Client: A helical phenylalanine sits amid the greasy, glutamate-edged site on my target, a bacterial plasmid maintenance system antidote-like protein.

The target is: MESADLIPPVHPGEILKEEFLKELGLSHHSLAQSLGVAQRRVDEILEGRSDVDADMALRLARFFGMSPEFWMGIQNHYDLDTAEQKFRSELEAITPLAAPH

My starting nanobody, numbered sequentially along its chain, is: QVQLVESGGGLVQPGGSLRLSCAASGRTEDIRYMNWVRQPPGKGLEWVSGIIAKYGLTVYADSVEGRFTIIRDNDKKMVYLQMTSLKTEDTAVYYCAKDPLLFIPSRGSEVSEGQGTQVTVSS

Consultant: Every structure and outcome here is computed, with nothing measured at the bench.

Client: If the binder carries p.Tyr33Ile and p.Leu102Phe, does binding get stronger?

Consultant: Yes, it is predicted to get much stronger, making this variant the parent sequence. Tyr33 rests against target Phe70, whereas Ile33 meets target Phe20. Neither side chain at 102 makes lasting contact, suggesting that the compact isoleucine matters, though neither edit is isolated.

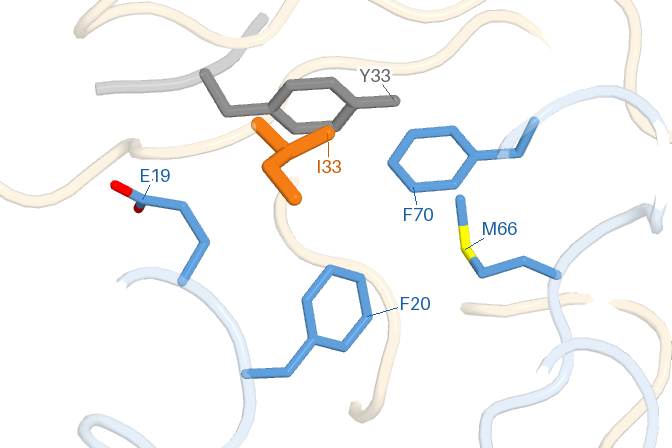
The edit p.Tyr33Ile, old side chain gray and new orange, with target Phe20 and Phe70 in blue. Each close-up shows one of several predicted models, with close polar atoms joined by dashes; the text goes by what most predictions agree on, which may be fewer bonds.

Client: Do p.Ile33Val and p.Ser106Tyr give the target a stronger partner?

Consultant: No, a weaker one is predicted, so the parent sequence stays. Valine, a carbon shorter, trades target Phe20 for Phe70, perhaps filling the space less well. Binder position 106 stays unengaged.

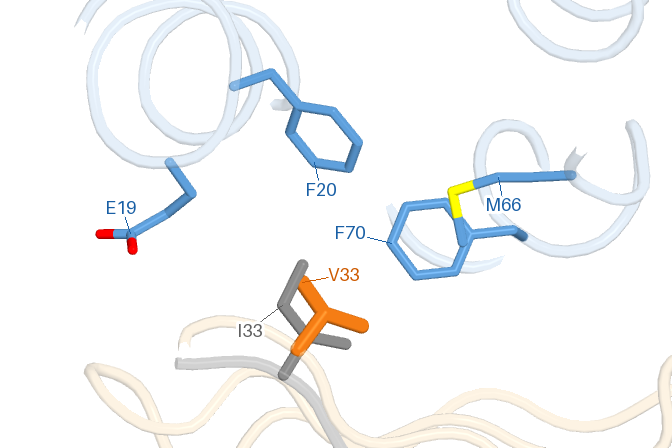
The edit p.Ile33Val, with target Phe20 and Phe70.

Client: Do p.Lys54Asn and p.Leu57Tyr make this a weaker binder?

Consultant: Yes, far weaker in the prediction. Asn54 loses lysine's glancing contact with target Glu18 and Glu19. The bulkier Tyr57 keeps target His77 but leaves Ile74 for Tyr78 and a hydrogen bond to Asp81. The binder shifts, and its Ile33 loses target Phe20.

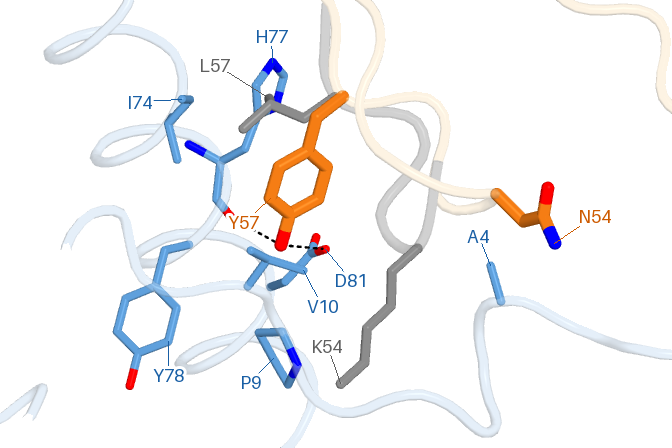
The edits p.Leu57Tyr and p.Lys54Asn, old binder superimposed on the new pose, with target Ile74, His77 and Asp81.

Client: Before I order p.Ile33Val with p.Ile52Met, do they hurt binding?

Consultant: Yes, predicted binding suffers badly. Val33 loses target Phe20, while the flexible Met52 keeps target Ile15 and Phe70 but drops Ile74. Being hydrophobic is apparently not enough without a matching shape.

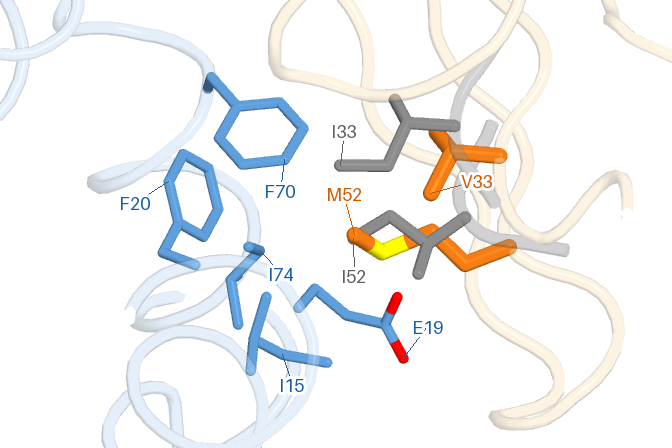
The edits p.Ile52Met and p.Ile33Val, with target Ile15, Phe20 and Ile74.

Client: What is the expected effect of p.Lys54Arg with p.Pro100Glu?

Consultant: They are expected to enhance binding, and both carry forward. Arg54 forms a salt bridge with target Glu19, which lysine only grazes, while binder Arg32 gives up its own bridge there. Pro100 touches target Phe20; Glu100 lies against target Leu24, presumably through its carbon stem.

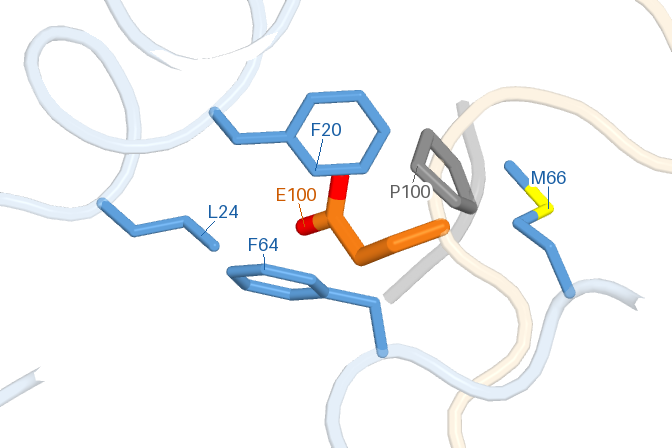
The edit p.Pro100Glu, with target Phe20 and Leu24.

Client: Would p.Arg32Tyr and p.Ile52Asp strengthen binding?

Consultant: No, it is predicted to weaken greatly. The variant has no reliable placement, so its contacts are unknown. It removes Arg32's salt bridge to target Glu23 and puts charge where Ile52 meets target Ile15, Glu19, Phe70 and Ile74, probably a hostile setting for aspartate.

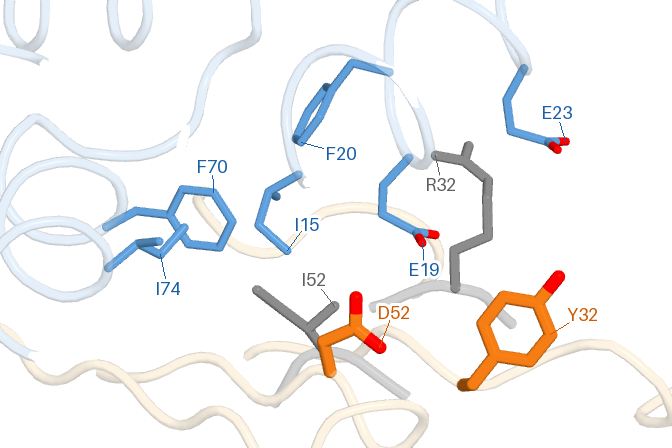
The edits p.Ile52Asp and p.Arg32Tyr, superimposed on the earlier pose, with target Ile15, Glu19 and Glu23.

Client: Do p.Ile104Gly and p.Ser106Gly make a stronger partner?

Consultant: No, a roughly equivalent one is predicted, and neither edit is kept. Ile104 only brushes target Gly65 and Met66, while Ser106 and both glycines lack stable contacts, so there seems little to lose.

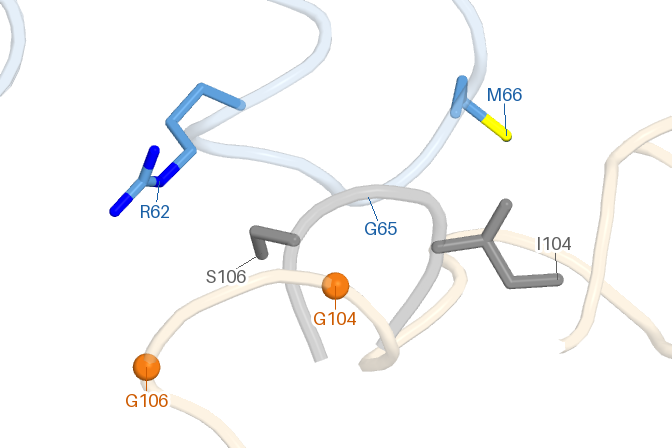
The edits p.Ile104Gly and p.Ser106Gly, with target Gly65 and Met66.

Client: Do p.Met34Leu, p.Thr58Ser, p.Leu101Phe and p.Glu110Asp weaken the binder?

Consultant: No, it is modelled as stronger, and all four join the parent sequence. Leu101 lies against target Gly65 and Met66; Phe101 instead meets target Leu24 and Phe64, keeping the backbone hydrogen bond to Phe64. Binder Phe103 gains one to target Gly65. Ser58 loses a bond to target His77, and positions 34 and 110 stay unengaged, so the ring plausibly helps, though it is not isolated.

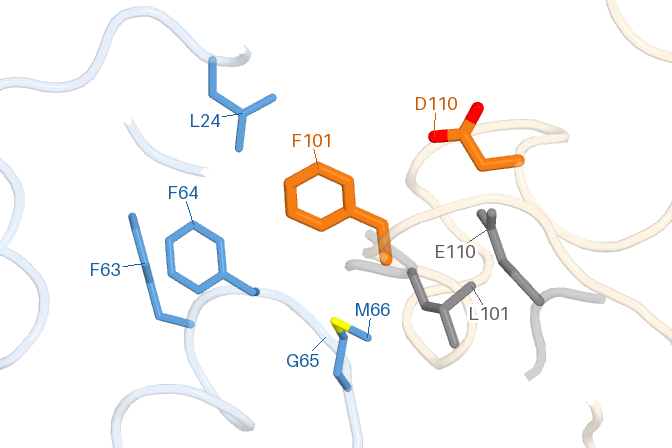
The edits p.Leu101Phe and p.Glu110Asp, with target Leu24 and Phe64.

Client: Does p.Ile33Tyr with p.Phe101Leu hurt binding?

Consultant: Yes, computed binding suffers greatly, and the binder moves. Tyr33 leaves target Phe20 and Phe70 to hydrogen-bond with Glu19, while Leu101 loses target Leu24 and Phe64. The new polar contacts apparently cannot replace that hydrophobic packing.

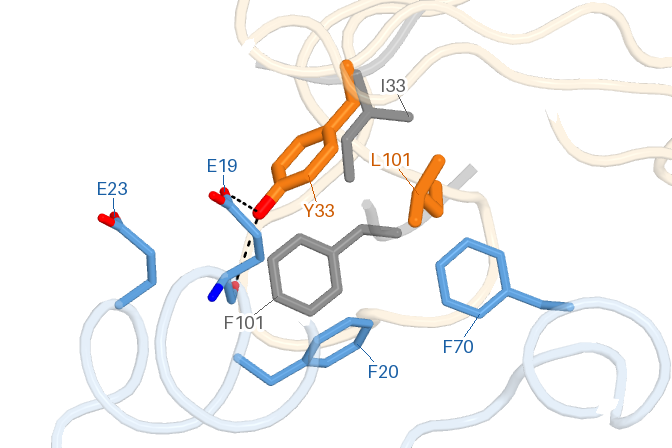
The edits p.Phe101Leu and p.Ile33Tyr, old binder superimposed on the new pose, with target Glu19 and Phe20.

Client: What should I expect from p.Leu57Ala, p.Glu100Ile, p.Phe101Asp and p.Val111Ile?

Consultant: They are expected to diminish binding sharply. In a shifted pose, Ala57 loses target Ile74, and Ile100 trades target Met66 for Glu19 and Glu23. Asp101 loses target Leu24 and Phe64, likely poor partners for a charge. Binder position 111 stays clear.

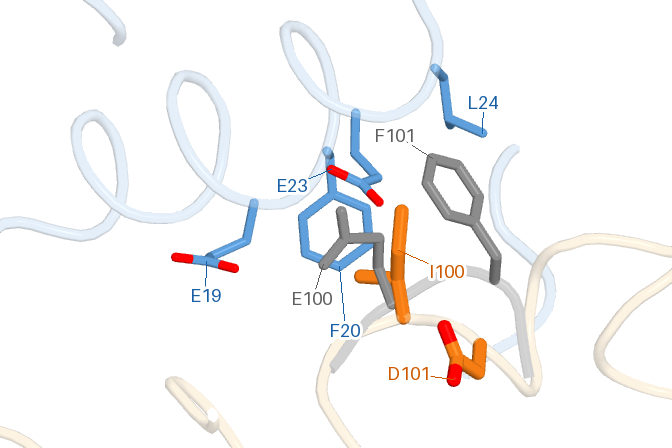
The edits p.Glu100Ile and p.Phe101Asp, old binder superimposed on the new pose, with target Phe20 and Leu24.

Client: With p.Leu57Ala, p.Ser58Arg, p.Glu100Ile and p.Ile104Leu, would binding get stronger?

Consultant: No, it is predicted to become far weaker. Ala57 loses target Ile74 and His77, and Ile100 retains only target Phe20. Arg58 finds no partner and Leu104 merely skims target Phe64, so little seems to offset the lost packing.

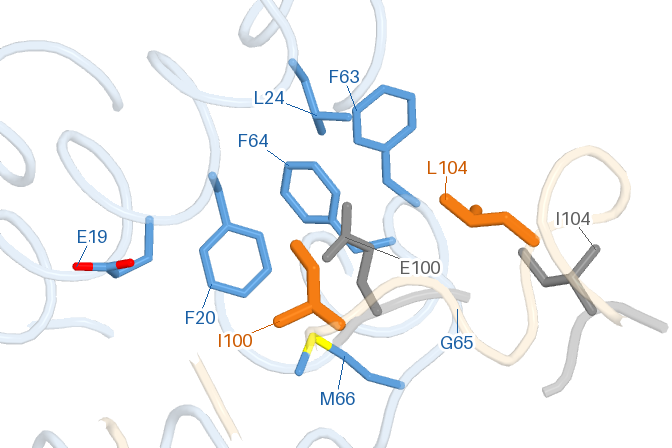
The edits p.Glu100Ile and p.Ile104Leu, with target Phe20, Leu24 and Phe64.

Client: Do p.Ile33Leu and p.Phe103Val offer the target a stronger partner?

Consultant: No, a weaker one is predicted. Leu33 keeps target Phe20 and Phe70. The smaller Val103 still touches target Gly65 but loses the backbone bond there, along with Met66 and Ser67, making it the likelier cause.

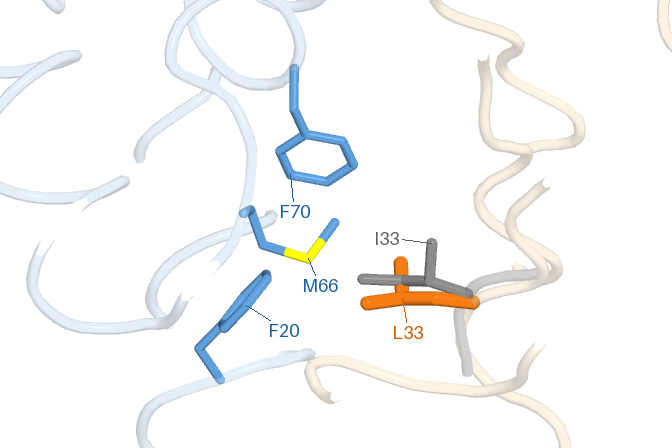
The edit p.Ile33Leu, with target Phe20 and Phe70.

Client: Is the binder weaker with p.Arg32Asn and p.Arg54Lys?

Consultant: Yes, far weaker as modelled. Asn32 loses arginine's hydrogen bond to the target's Glu19 backbone and hardly reaches Glu23. Lys54 stays positive yet loses the salt bridge to target Glu19, suggesting that arginine's reach and geometry matter beyond its charge.

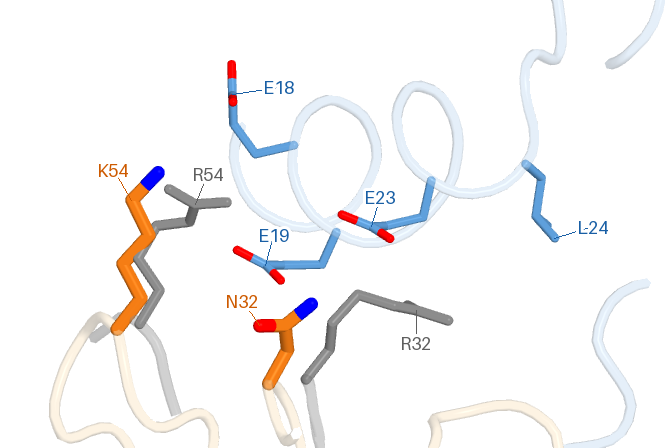
The edits p.Arg32Asn and p.Arg54Lys, with target Glu19 and Glu23.

Client: Before I order p.Glu100Leu with p.Phe101Met, does binding suffer?

Consultant: Yes, it is predicted to. Leu100 keeps target Phe20 but loses Leu24 and Met66, and Met101 holds none of the ring's contacts. Binder Phe103 also loses its bond to target Gly65, as though the loop loosens.

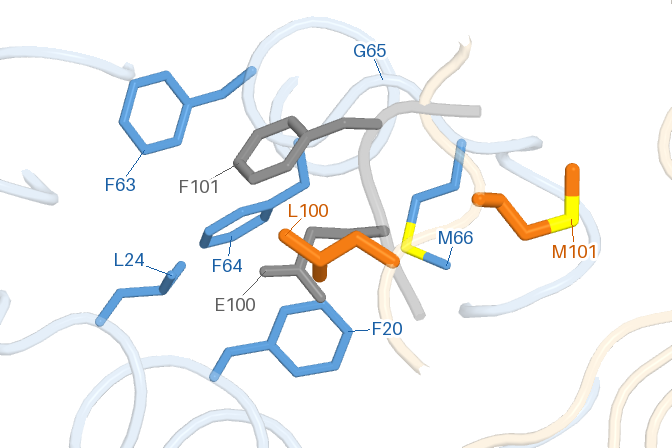
The edits p.Glu100Leu and p.Phe101Met, with target Leu24, Phe64 and Met66.

Client: For my report, what do p.Val59Trp and p.Phe103Leu do?

Consultant: They are expected to diminish binding greatly. Trp59 keeps valine's partners and adds a hydrogen bond to the target's Phe70 backbone, but binder Ile52 loses target Phe70 and Ile74, possibly through crowding. Leu103 retains only packing against target Gly65.

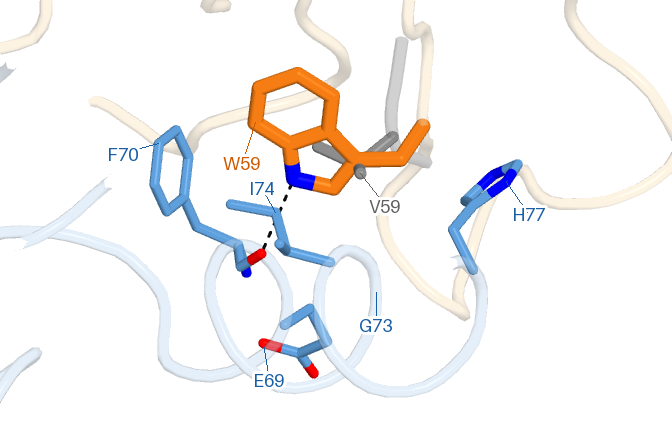
The edit p.Val59Trp, with target Phe70, Gly73 and Ile74.

Client: Would p.Ile52Asp with p.Arg54Lys tighten binding?

Consultant: No, predicted binding falls steeply. With no dependable pose, I can only infer that aspartate suits Ile52's largely greasy surroundings poorly, and that lysine again misses the bridge to target Glu19.

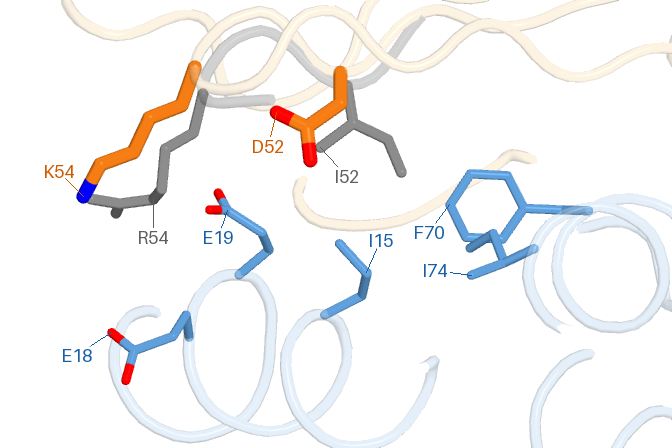
The edits p.Ile52Asp and p.Arg54Lys, superimposed on the earlier pose, with target Ile15, Glu19 and Phe70.

Client: Do p.Arg32Asn, p.Ile33Trp, p.Asn35Trp and p.Glu100Tyr yield a stronger partner?

Consultant: No, a much weaker one is predicted. Trp33 keeps target Phe20 and Phe70 and adds Glu19, but Asn32 scarcely reaches the target, and Trp35 and Tyr100 make no lasting contact. The added bulk may explain why the binder shifts.

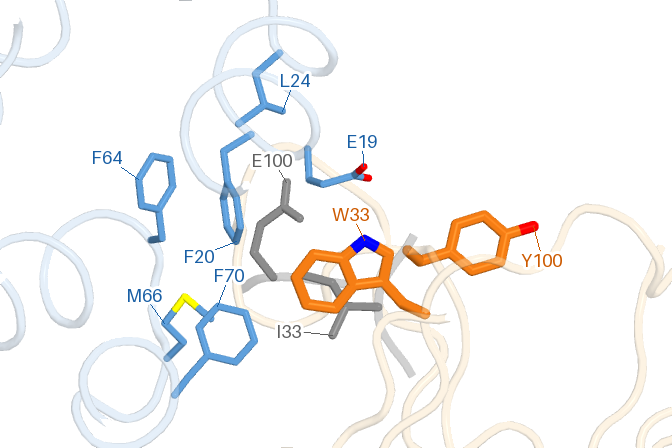
The edits p.Ile33Trp and p.Glu100Tyr, with target Glu19, Phe20 and Phe70.

Client: Do p.Asn35Ser, p.Arg54Glu, p.Leu57Gly and p.Val59Gln weaken binding?

Consultant: Yes, severely in the prediction, which cannot place this variant reliably. Glu54 could repel target Glu19, while Gly57 and Gln59 remove hydrophobic side chains from around target Ile74. Asn35 has only a faint contact with target Met66 to lose.

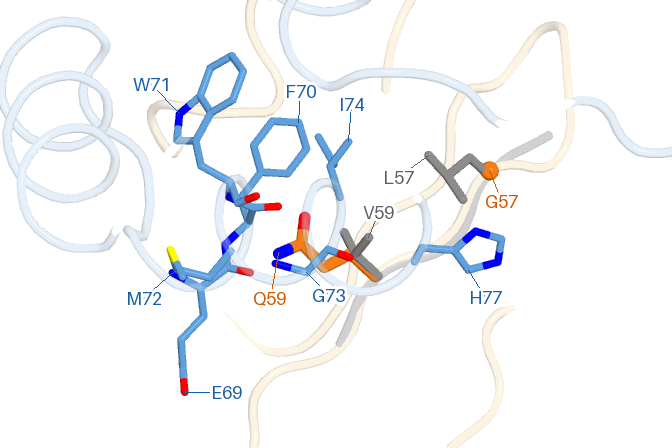
The edits p.Val59Gln and p.Leu57Gly, superimposed on the earlier pose, with target Phe70, Ile74 and His77.

Client: Which design is best overall?

Consultant: The one carrying p.Tyr33Ile, p.Met34Leu, p.Lys54Arg, p.Thr58Ser, p.Pro100Glu, p.Leu101Phe, p.Leu102Phe and p.Glu110Asp. It is predicted to bind far better than the start, with a confidently modelled interface.

Its sequence is: QVQLVESGGGLVQPGGSLRLSCAASGRTEDIRILNWVRQPPGKGLEWVSGIIARYGLSVYADSVEGRFTIIRDNDKKMVYLQMTSLKTEDTAVYYCAKDEFFFIPSRGSDVSEGQGTQVTVSS

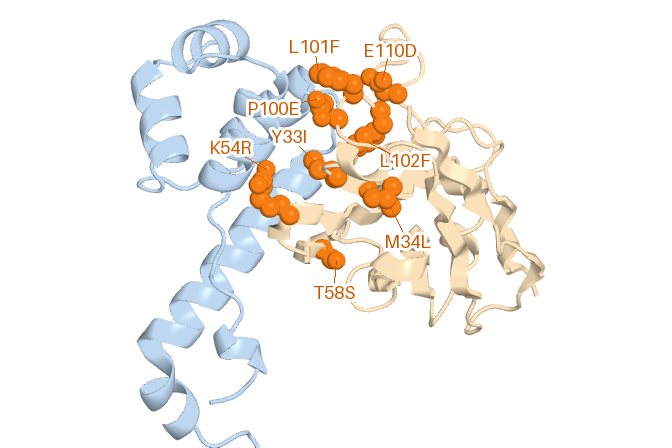
The final complex, target pale blue and binder pale orange, with side chains that differ from the start as orange spheres.

Client: So what does this target want?

Consultant: The predictions favor medium-sized aliphatic side chains in the middle: binder Ile33, Ile52, Leu57 and Val59 cover target Ile15, Phe20, Phe70, Ile74 and His77. Binder Trp47 and Tyr55 also make contact but are never varied. At the acidic edge, arginines at 32 and 54 suit target Glu19 and Glu23. In the binder's long loop, Glu100 lies across target Phe20, Leu24 and Met66, while phenylalanines at 101 to 103 combine packing with backbone bonds to target Phe64 and Gly65.

Because edits come in groups, individual preferences remain inferences. The predictions discourage acidic residues at binder positions 52, 54 and 101, large rings at 33, 57 and 59, and smaller side chains at 32, 33, 57, 101 and 103.